The target is a carboxypeptidase regulatory-like domain-containing protein from Bacteroidota, possibly a single domain of it.

Target sequence: MMNKYAVIFLVTLLPLFSCKKIEGEGGRSTIVGKVFMSDKSGNNQGEYFIPDYDVFIIYGEENDIYDEDMKTNFDGSFEFKNLREGTYTIYSYSEVSTNPSGLEPVFKTVTIGKKETVDIGTIEVSK

Starting antibody Fv, numbered sequentially along each chain: VH: QVQLQQSGTELVMPGASVKMSCKASGYTFTDAYIHWVKQRPGQGLEWIGSINPGNLDISHNEKFKGKATLTVDESSSTAYMQLSSLTSEDSAVYFCSRTGLLFLAMQYWGQGTSVTVSS VL: DIVLTQSPAILSVSPGERVSFSCRASQNVHQSLHWYQQRTNESPRLIIKYASQRESGIPSRFSGSGSGTDFTLSINSVESEDIADYYCQQSHSDPWTFGGGTKLELK

Modelled complex:
């Protein structure tokens, strides 16, 4: 009696986890970088490292949804800590007037090892 | 499973109009754009326009402004495109496709609706 | 409008060969450049998004590179199921535009 129901529950769980990611929290690696704004909108143009700006991380190479987000610090910097080794995709967005969404993502992909801090440089966004 | 199911083949007379459908399933209809793409026989792909079912914003390729009218029915999760004043140049396969609201790659496509404008 | 120029028009290769497809944009499209595969009598299928990101379910033999105006799709070992037309498409600026396509055929 108990085996039939236990097998059903086990089988339904196995298909849900058939595609396993290595990437994610639980490691000791860190990704750092900055976001640089090239503001060419209107009369108030400028170029600067932008504070309080959204940055997103995807664990792996799929980009259907982000896994975590943060805002840049005063100096435009960001930091995603406690990562396992693997490949990560970091993005922020530009504002554009010429497409349906009004936004355009800017991606950087990086592969990191264990116990390291990797500086991916600057994500350059515009408006 | 995201699916876009398009309406069947249309044979129409010059000067008439045709309205085709694209029924979406497997996602929240208002969370994505629906796009329309034209492909004439043996030719490439041409973007017609897009509609956001959530706020009804429409973008058109200027070439198709006045030719194509994009609408949605949220209650049936269905997008529509009407082509007016048909000529032989409108004979093509018309695809609907879906993008996200930020990630604008056309990840999902309908099977296409073939339109033939008879002489 | 942003013109996407694909070259060559036709690629003829043997199975197992590496092949590259070129797409050049008339204006900077940043990373907003996507690649589609279309087999005869089928709908287009997304292969590569945002220049270099392989779509889920696409074999690892496909890769993309480039940014700005020059983009490349590569297949590192062509298989018979890869016979198709390949299109690039930009989503940077309305109207969205497609390249003219490159036909991949086997010798």
């Amino acid at each position: 009696m108990m085996n039939k129901y236990a097998v059903i529950f086990l089988v339904t769980l196995l298909p849900l986890f058939s595609c396993k990611k290595i990437e994610g929290e639980g490691g000791r690696s860190t990704i750092v970088g900055k976001v640089f704004m090239s503001d060419k909108s209107g009369n108030n143009q400028g170029e600067y490292f932008i504070p309080d700006y959204d940055v997103f991380i995807i664990y792996g190479e799929e980009n259907d949804i982000y896994d975590e987000d943060m805002k840049t610090n005063f100096d435009g910097s960001f930091e995603f800590k406690n990562l396992r080794e693997g490949t990560y995709t970091i993005y922020s967005y530009s504002e554009v007037s010429t497409n349906p969404s009004g936004l355009e993502p800017v991606f950087k992909t990086v592969t990191i090892g264990k116990k390291e801090t990797v500086d991916i440089g600057t994500i350059e966004v515009s408006k | 499973q995201v699916q876009l199911q398009q309406s069947g083949t249309e044979l129409v007379m010059p000067g008439a109009s045709v309205k085709m459908s694209c029924k979406a399933s497997g996602y929240t209809f208002t969370d994505a754009y629906i796009h329309w793409v034209k492909q004439r026989p043996g030719q490439g792909l041409e973007w017609i326009g897009s509609i956001n079912p959530g706020n009804l914003d429409i973008s058109h390729n200027e070439k198709f402004k006045g030719k194509a009218t994009l609408t949605v029915d949220e209650s049936s999760s269905t997008a529509y495109m009407q082509l007016s004043s048909l000529t032989s140049e409108d004979s093509a396969v018309y695809f609907c496709s879906r993008t996200g609201l930020l990630f604008l790659a056309m990840q999902y496509w309908g099977q296409g609706t073939s339109v033939t404008v008879s002489s | 409008d942003i013109v996407l120029t694909q070259s060559p028009a036709i690629l003829s290769v043997s199975p197992g060969e590496r092949v590259s497809f070129s797409c050049r944009a008339s204006q900077n499209v940043h990373q907003s450049l996507h690649w589609y595969q279309q087999r005869t009598n089928e709908s287009p299928r997304l292969i590569i998004k945002y220049a270099s990101q392989r779509e889920s379910g696409i074999p690892s033999r496909f890769s993309g590179s480039g940014s700005g105006t020059d983009f490349t799709l590569s297949i590192n070992s062509v298989e018979s199921e890869d016979i198709a037309d390949y299109y690039c498409q930009q989503s940077h600026s309305d109207p969205w535009t497609f390249g003219g396509g490159t036909k991949l055929e086997l010798k």

All structures and outcomes here are computed predictions, and none has been measured in an assay.

## Light Tyr50Phe

The light Tyr50Phe variant is predicted to bind the target worse than the starting design. This CDR-L2 residue rests against target Pro105 and Phe107 with or without its hydroxyl. Elsewhere, light Gln53 loses its hydrogen bond to target Asn63, and light His30 gains one to target Glu104. The ring's own contacts do not explain the decline, and tyrosine stays.

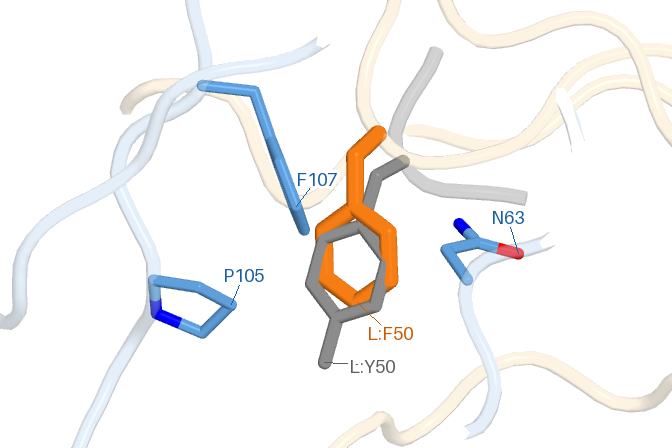
Light Tyr50Phe is shown near target Asn63, Pro105 and Phe107, with the old side chain in gray, the new one in orange and target residues in blue. Here and below, any dashes link polar atoms that lie close in one sampled model; the text counts only contacts that most of the models share.

## Heavy Ser59Asp and Leu102Asn

With heavy Ser59Asp and Leu102Asn together, predicted binding holds steady versus the best design so far. In CDR-H2, Ser59 only grazes target Pro100, whereas aspartate packs against it. In CDR-H3, Leu102 lies on target Leu103 and Pro105, and the more polar asparagine meets target Tyr93 instead. A gain at one position could be masking a loss at the other, or both swaps could be neutral. Neither is kept.

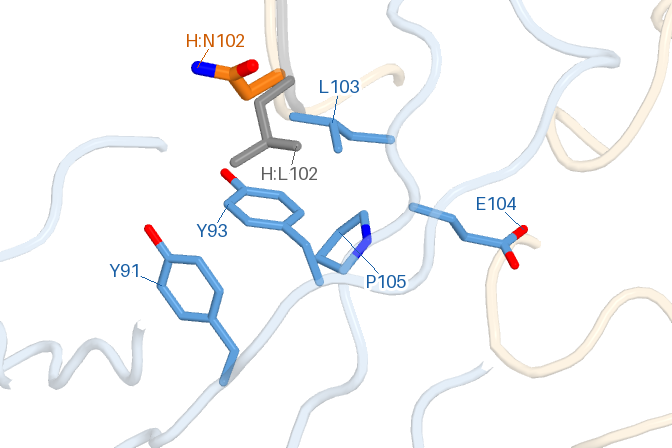
Heavy Leu102Asn is shown with target Tyr91, Tyr93, Leu103, Glu104 and Pro105.

## Light Gln53Ile

On this prediction, light Gln53Ile would leave binding about the same. In CDR-L2, glutamine hydrogen-bonds to target Asn63 and packs on target Phe107; isoleucine keeps only the packing. Heavy Phe103 and light Lys49 also lose their packing against Asn63. Meanwhile, light His30 gains packing and a hydrogen bond at target Glu104, and light Ser93 reaches target Thr98. The Asn63 contacts thus appear replaceable, but the swap is not carried forward.

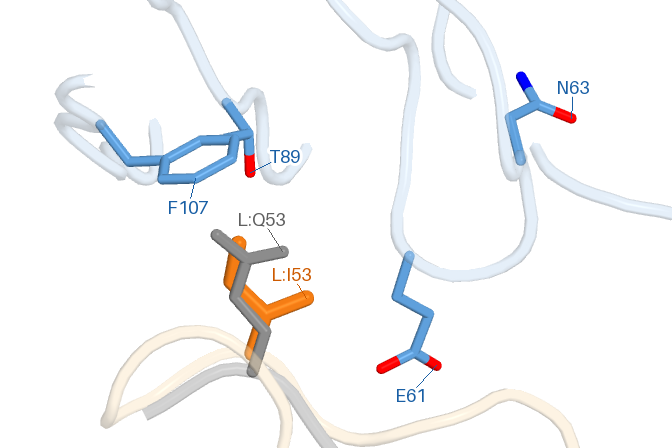
Light Gln53Ile is shown with target Glu61, Asn63, Thr89 and Phe107.

## Light Arg54Asp

The light Arg54Asp variant is expected to bind more weakly than the best design so far. Arg54, in CDR-L2, has no consistent contact with the target at this stage, but its replacement puts a negative charge close to target Glu62. Heavy Phe103 and light Lys49 and Gln53 lose contacts with target Asn63, while light His30 gains its hydrogen bond to target Glu104. Similar shifts are tolerated with light Gln53Ile, so repulsion from this acidic stretch is the likelier cause. Arginine remains.

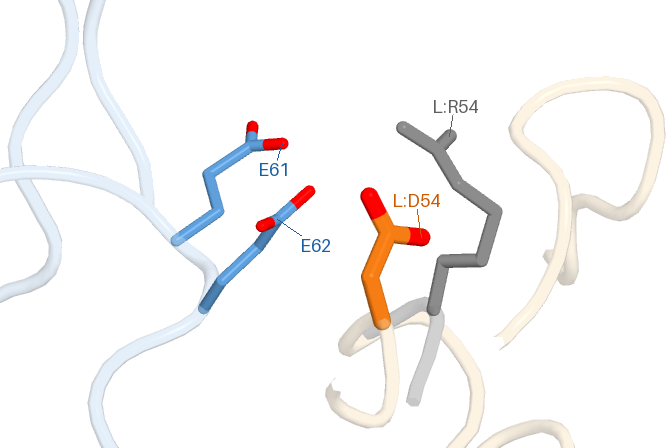
Light Arg54Asp is shown with target Glu61 and Glu62.

## Heavy Leu104Met

Heavy Leu104Met leaves modelled binding roughly level with the best design so far. Leucine at this CDR-H3 position packs against target Asn99, while the more flexible methionine only brushes target Asn99 and Ser101. Light Gln53 also loses its hydrogen bond to target Asn63. The tolerance suggests that leucine contributes little here that methionine cannot match. The swap is set aside.

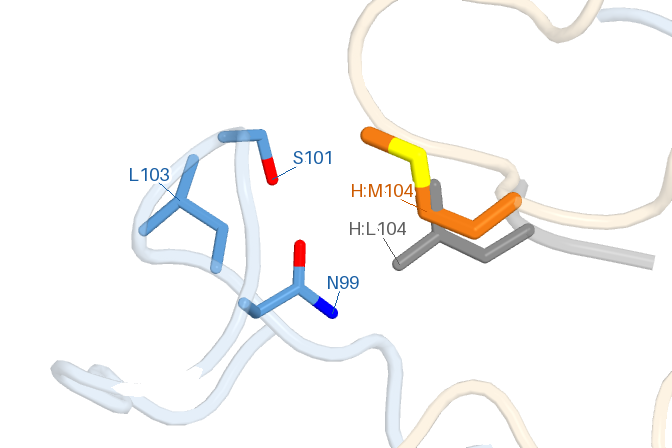
Heavy Leu104Met is shown with target Asn99, Ser101 and Leu103.

## Light Trp96Phe

According to the prediction, light Trp96Phe would make binding stronger. The tryptophan in CDR-L3 hardly reaches target Pro100, yet the smaller phenylalanine packs against it. Aromatic rings are good partners for proline, and the smaller ring may fit this spot more easily. Light His30 also gains its hydrogen bond to target Glu104, although that bond appears in weaker variants too and is unlikely to explain the gain alone. This variant becomes the best design so far.

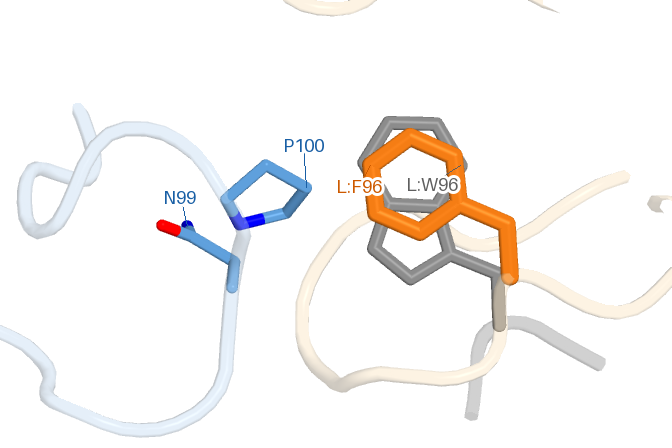
Light Trp96Phe is shown with target Asn99 and Pro100.

## Heavy Leu104Phe and light Asp94Leu

The variant combining heavy Leu104Phe and light Asp94Leu is predicted to bind the target better than the best design so far. Where heavy Leu104 packs only on target Asn99, phenylalanine covers Asn99, Pro100 and Ser101. In CDR-L3, light Leu94 preserves the aspartate's main-chain hydrogen bond with target Thr98 and adds packing on target Asn99 and Pro100.

Further packing appears between heavy Phe103 and target Tyr93, light His30 and target Glu104, and light Ser93 and target Thr98. Heavy Tyr33 loses hydrogen bonds to the backbone of target Pro100 and Ser101. Fuller nonpolar coverage of this loop plausibly outweighs that loss, though the gain cannot be assigned to either swap alone. Both are carried forward.

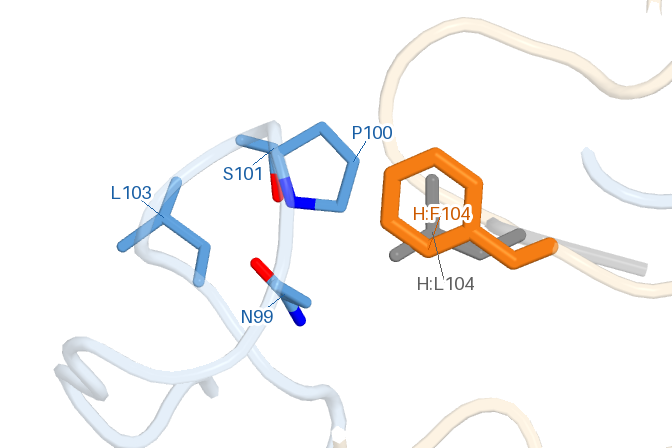
Heavy Leu104Phe is shown with target Asn99, Pro100, Ser101 and Leu103.

## Light Ser93Arg

With light Ser93Arg, computed binding is essentially unchanged from the best design so far. Both side chains pack on target Thr98 from CDR-L3, and arginine finds no salt bridge for its charge. Light His30 loses its packing on target Glu104. The position seems to tolerate a much longer side chain without benefiting from it, and serine is retained.

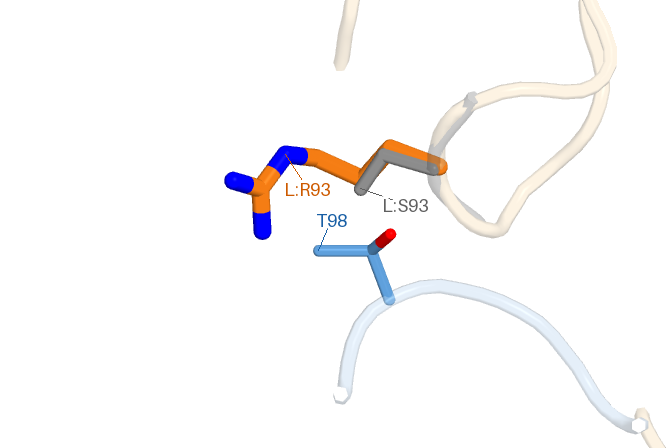
Light Ser93Arg is shown with target Thr98.

## Heavy Phe103Tyr

On this prediction, heavy Phe103Tyr would weaken binding. From CDR-H3, phenylalanine packs across target Tyr91, Tyr93, Pro105 and Phe107, a largely nonpolar patch on the strands. Tyrosine adds a hydrogen bond to Tyr91 and still packs on Tyr91 and Phe107, but it gives up Tyr93 and Pro105. Light Glu55 also comes close to the like-charged target Asp64. Accommodating the hydroxyl may displace the ring at a greater cost than the new bond repays. Phenylalanine stays.

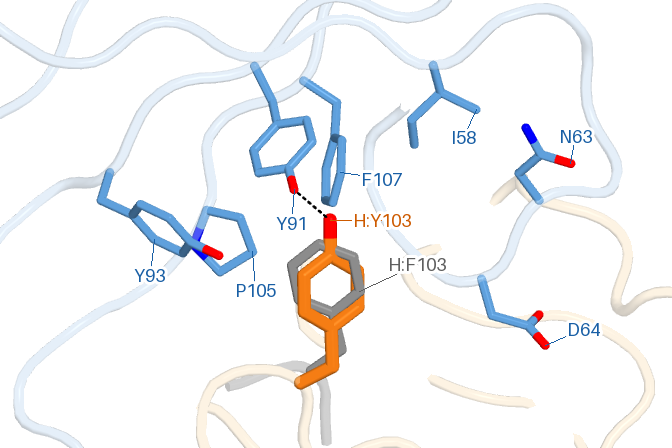
Heavy Phe103Tyr is shown with target Ile58, Asn63, Asp64, Tyr91, Tyr93, Pro105 and Phe107.

## Heavy Phe104Ile

The heavy Phe104Ile variant is modelled as binding worse than the best design so far. Phenylalanine spans target Asn99, Pro100 and Ser101, whereas isoleucine makes no lasting contact with the target. Light His30 loses its hydrogen bond to target Glu104, and light Ser93 comes away from target Thr98. Hydrophobicity alone appears insufficient, probably because the shorter, beta-branched side chain cannot reach the loop. The swap is dropped.

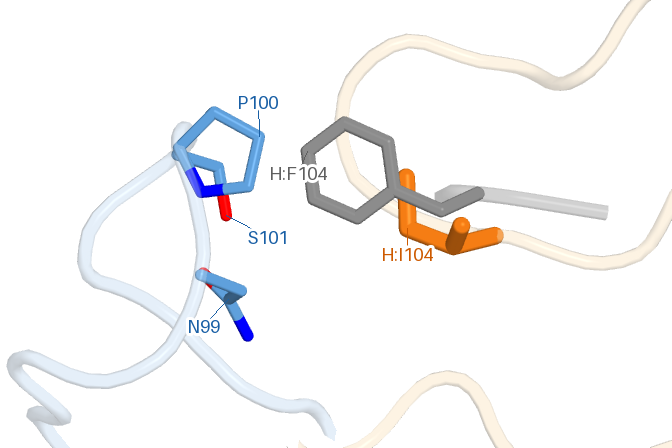
Heavy Phe104Ile is shown with target Asn99, Pro100 and Ser101.

## Heavy Phe104His

With heavy Phe104His, predicted binding deteriorates versus the best design so far. Histidine keeps the packing on target Asn99 and Ser101 and adds a hydrogen bond to Ser101, but it no longer lies against target Pro100. Light Ser93 again loses target Thr98. Of the residues tried at heavy position 104, only phenylalanine packs on Pro100, which suggests that a large nonpolar ring is worth more here than a polar bond. Phenylalanine is kept.

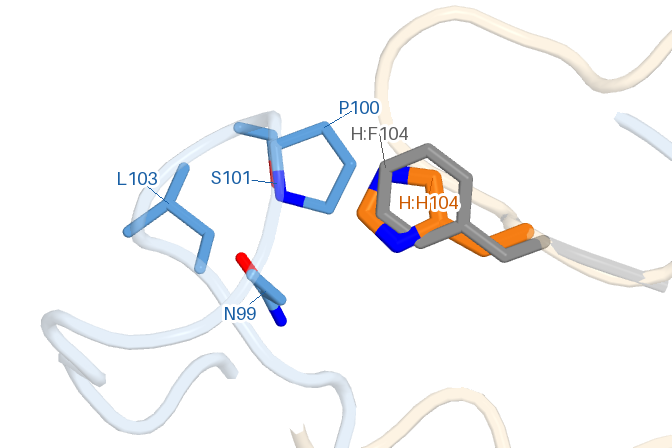
Heavy Phe104His is shown with target Asn99, Pro100, Ser101 and Leu103.

## Light Tyr50Leu

By this prediction, light Tyr50Leu would make binding much weaker. Leucine retains the tyrosine's contact with target Phe107 but not with target Pro105. The losses extend to other residues: heavy Phe103 leaves target Tyr93 and Phe107, and light Gln31 loses its hydrogen bond to the Phe107 backbone. A new salt bridge between heavy Arg98 and target Asp64 does not compensate.

The aromatic ring may therefore help position its neighbors as well as touch the target. Since phenylalanine also falls short here, the hydroxyl seems to matter too, and tyrosine remains.

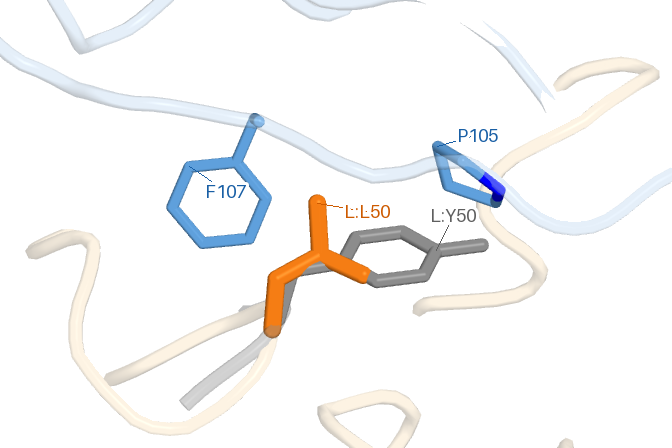
Light Tyr50Leu is shown with target Pro105 and Phe107.

## Light Gln53Leu

The light Gln53Leu variant is predicted to bind more tightly than the best design so far. By this stage, glutamine packs on target Phe107 without hydrogen-bonding to target Asn63. Leucine keeps that packing and extends it to target Thr89, so it plausibly buries more nonpolar surface at little cost. Isoleucine neither packs on Thr89 nor improves the prediction, which points to side-chain shape, although it is tested in an earlier design. Leucine is carried forward.

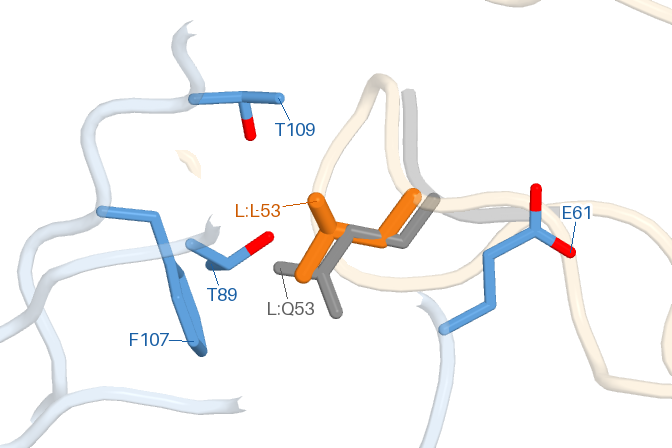
Light Gln53Leu is shown with target Glu61, Thr89, Phe107 and Thr109.

## Heavy Leu102Ile

Heavy Leu102Ile lowers expected binding relative to the best design so far. Leucine packs on target Leu103, and isoleucine keeps that contact while adding target Tyr93. These contacts do not account for the decline. Branching close to the backbone might disturb CDR-H3, which would also fit the tolerance of asparagine here, though that swap is tested only alongside heavy Ser59Asp. Leucine stays.

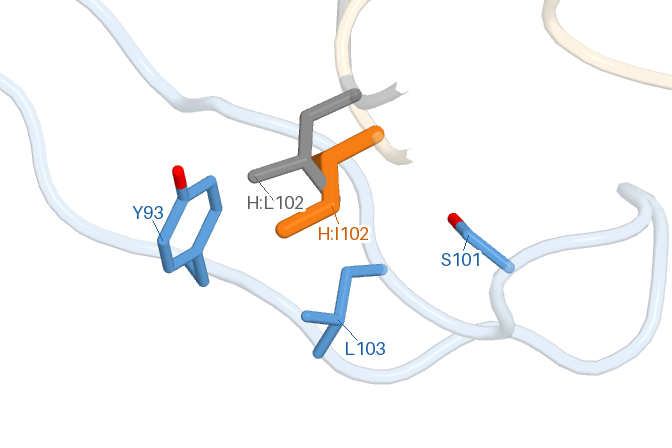
Heavy Leu102Ile is shown with target Tyr93, Ser101 and Leu103.

## Final design and target preferences

The best design overall carries heavy Leu104Phe with light Gln53Leu, Asp94Leu and Trp96Phe. It is predicted to bind far better than the starting design, and its interface is modelled with confidence.

Final sequence: VH: QVQLQQSGTELVMPGASVKMSCKASGYTFTDAYIHWVKQRPGQGLEWIGSINPGNLDISHNEKFKGKATLTVDESSSTAYMQLSSLTSEDSAVYFCSRTGLLFFAMQYWGQGTSVTVSS VL: DIVLTQSPAILSVSPGERVSFSCRASQNVHQSLHWYQQRTNESPRLIIKYASLRESGIPSRFSGSGSGTDFTLSINSVESEDIADYYCQQSHSLPFTFGGGTKLELK

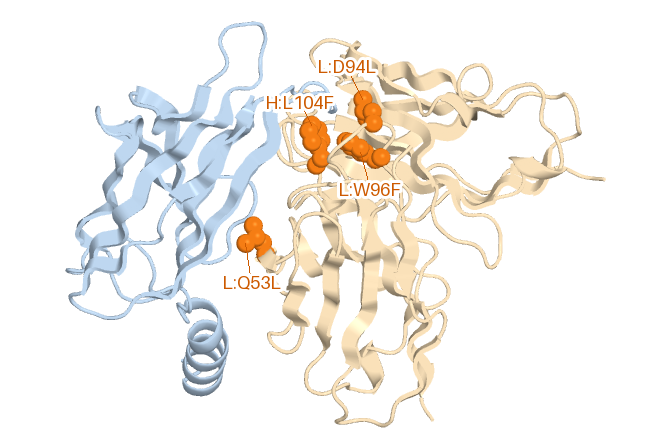
The whole final complex is shown with the target in pale blue, the binder in pale orange and the side chains that differ from the start as orange spheres.

The predictions favor close nonpolar packing on two parts of the target. On the loop from Thr98 to Ser101, heavy Tyr33 and Phe104 and light Leu94 and Phe96 gather around Pro100, with phenylalanine the preferred residue tried at heavy 104 and light 96. On the strands, they favor phenylalanine at heavy 103 across target Tyr91, Tyr93, Pro105 and Phe107, and tyrosine at light 50 against Pro105 and Phe107. Leucine suits both light 53, against target Thr89 and Phe107, and heavy 102, against target Leu103.

Polar contacts complete the modelled interface. Light His30, Ser32 and His92 hydrogen-bond to target Glu104, light Gln31 to the backbone of target Phe107, and the main chain of light 92 and 94 to target Thr98. Light Arg54 forms a salt bridge with target Glu61 in the final design. The contacts with target Asn63 appear dispensable, and light 93 accepts serine or arginine.

The predictions disfavor a negative charge at light 54, isoleucine at heavy 102 or 104, and trading ring packing for a hydrogen bond at heavy 103 or 104. The largest predicted penalty comes from removing the aromatic ring at light 50.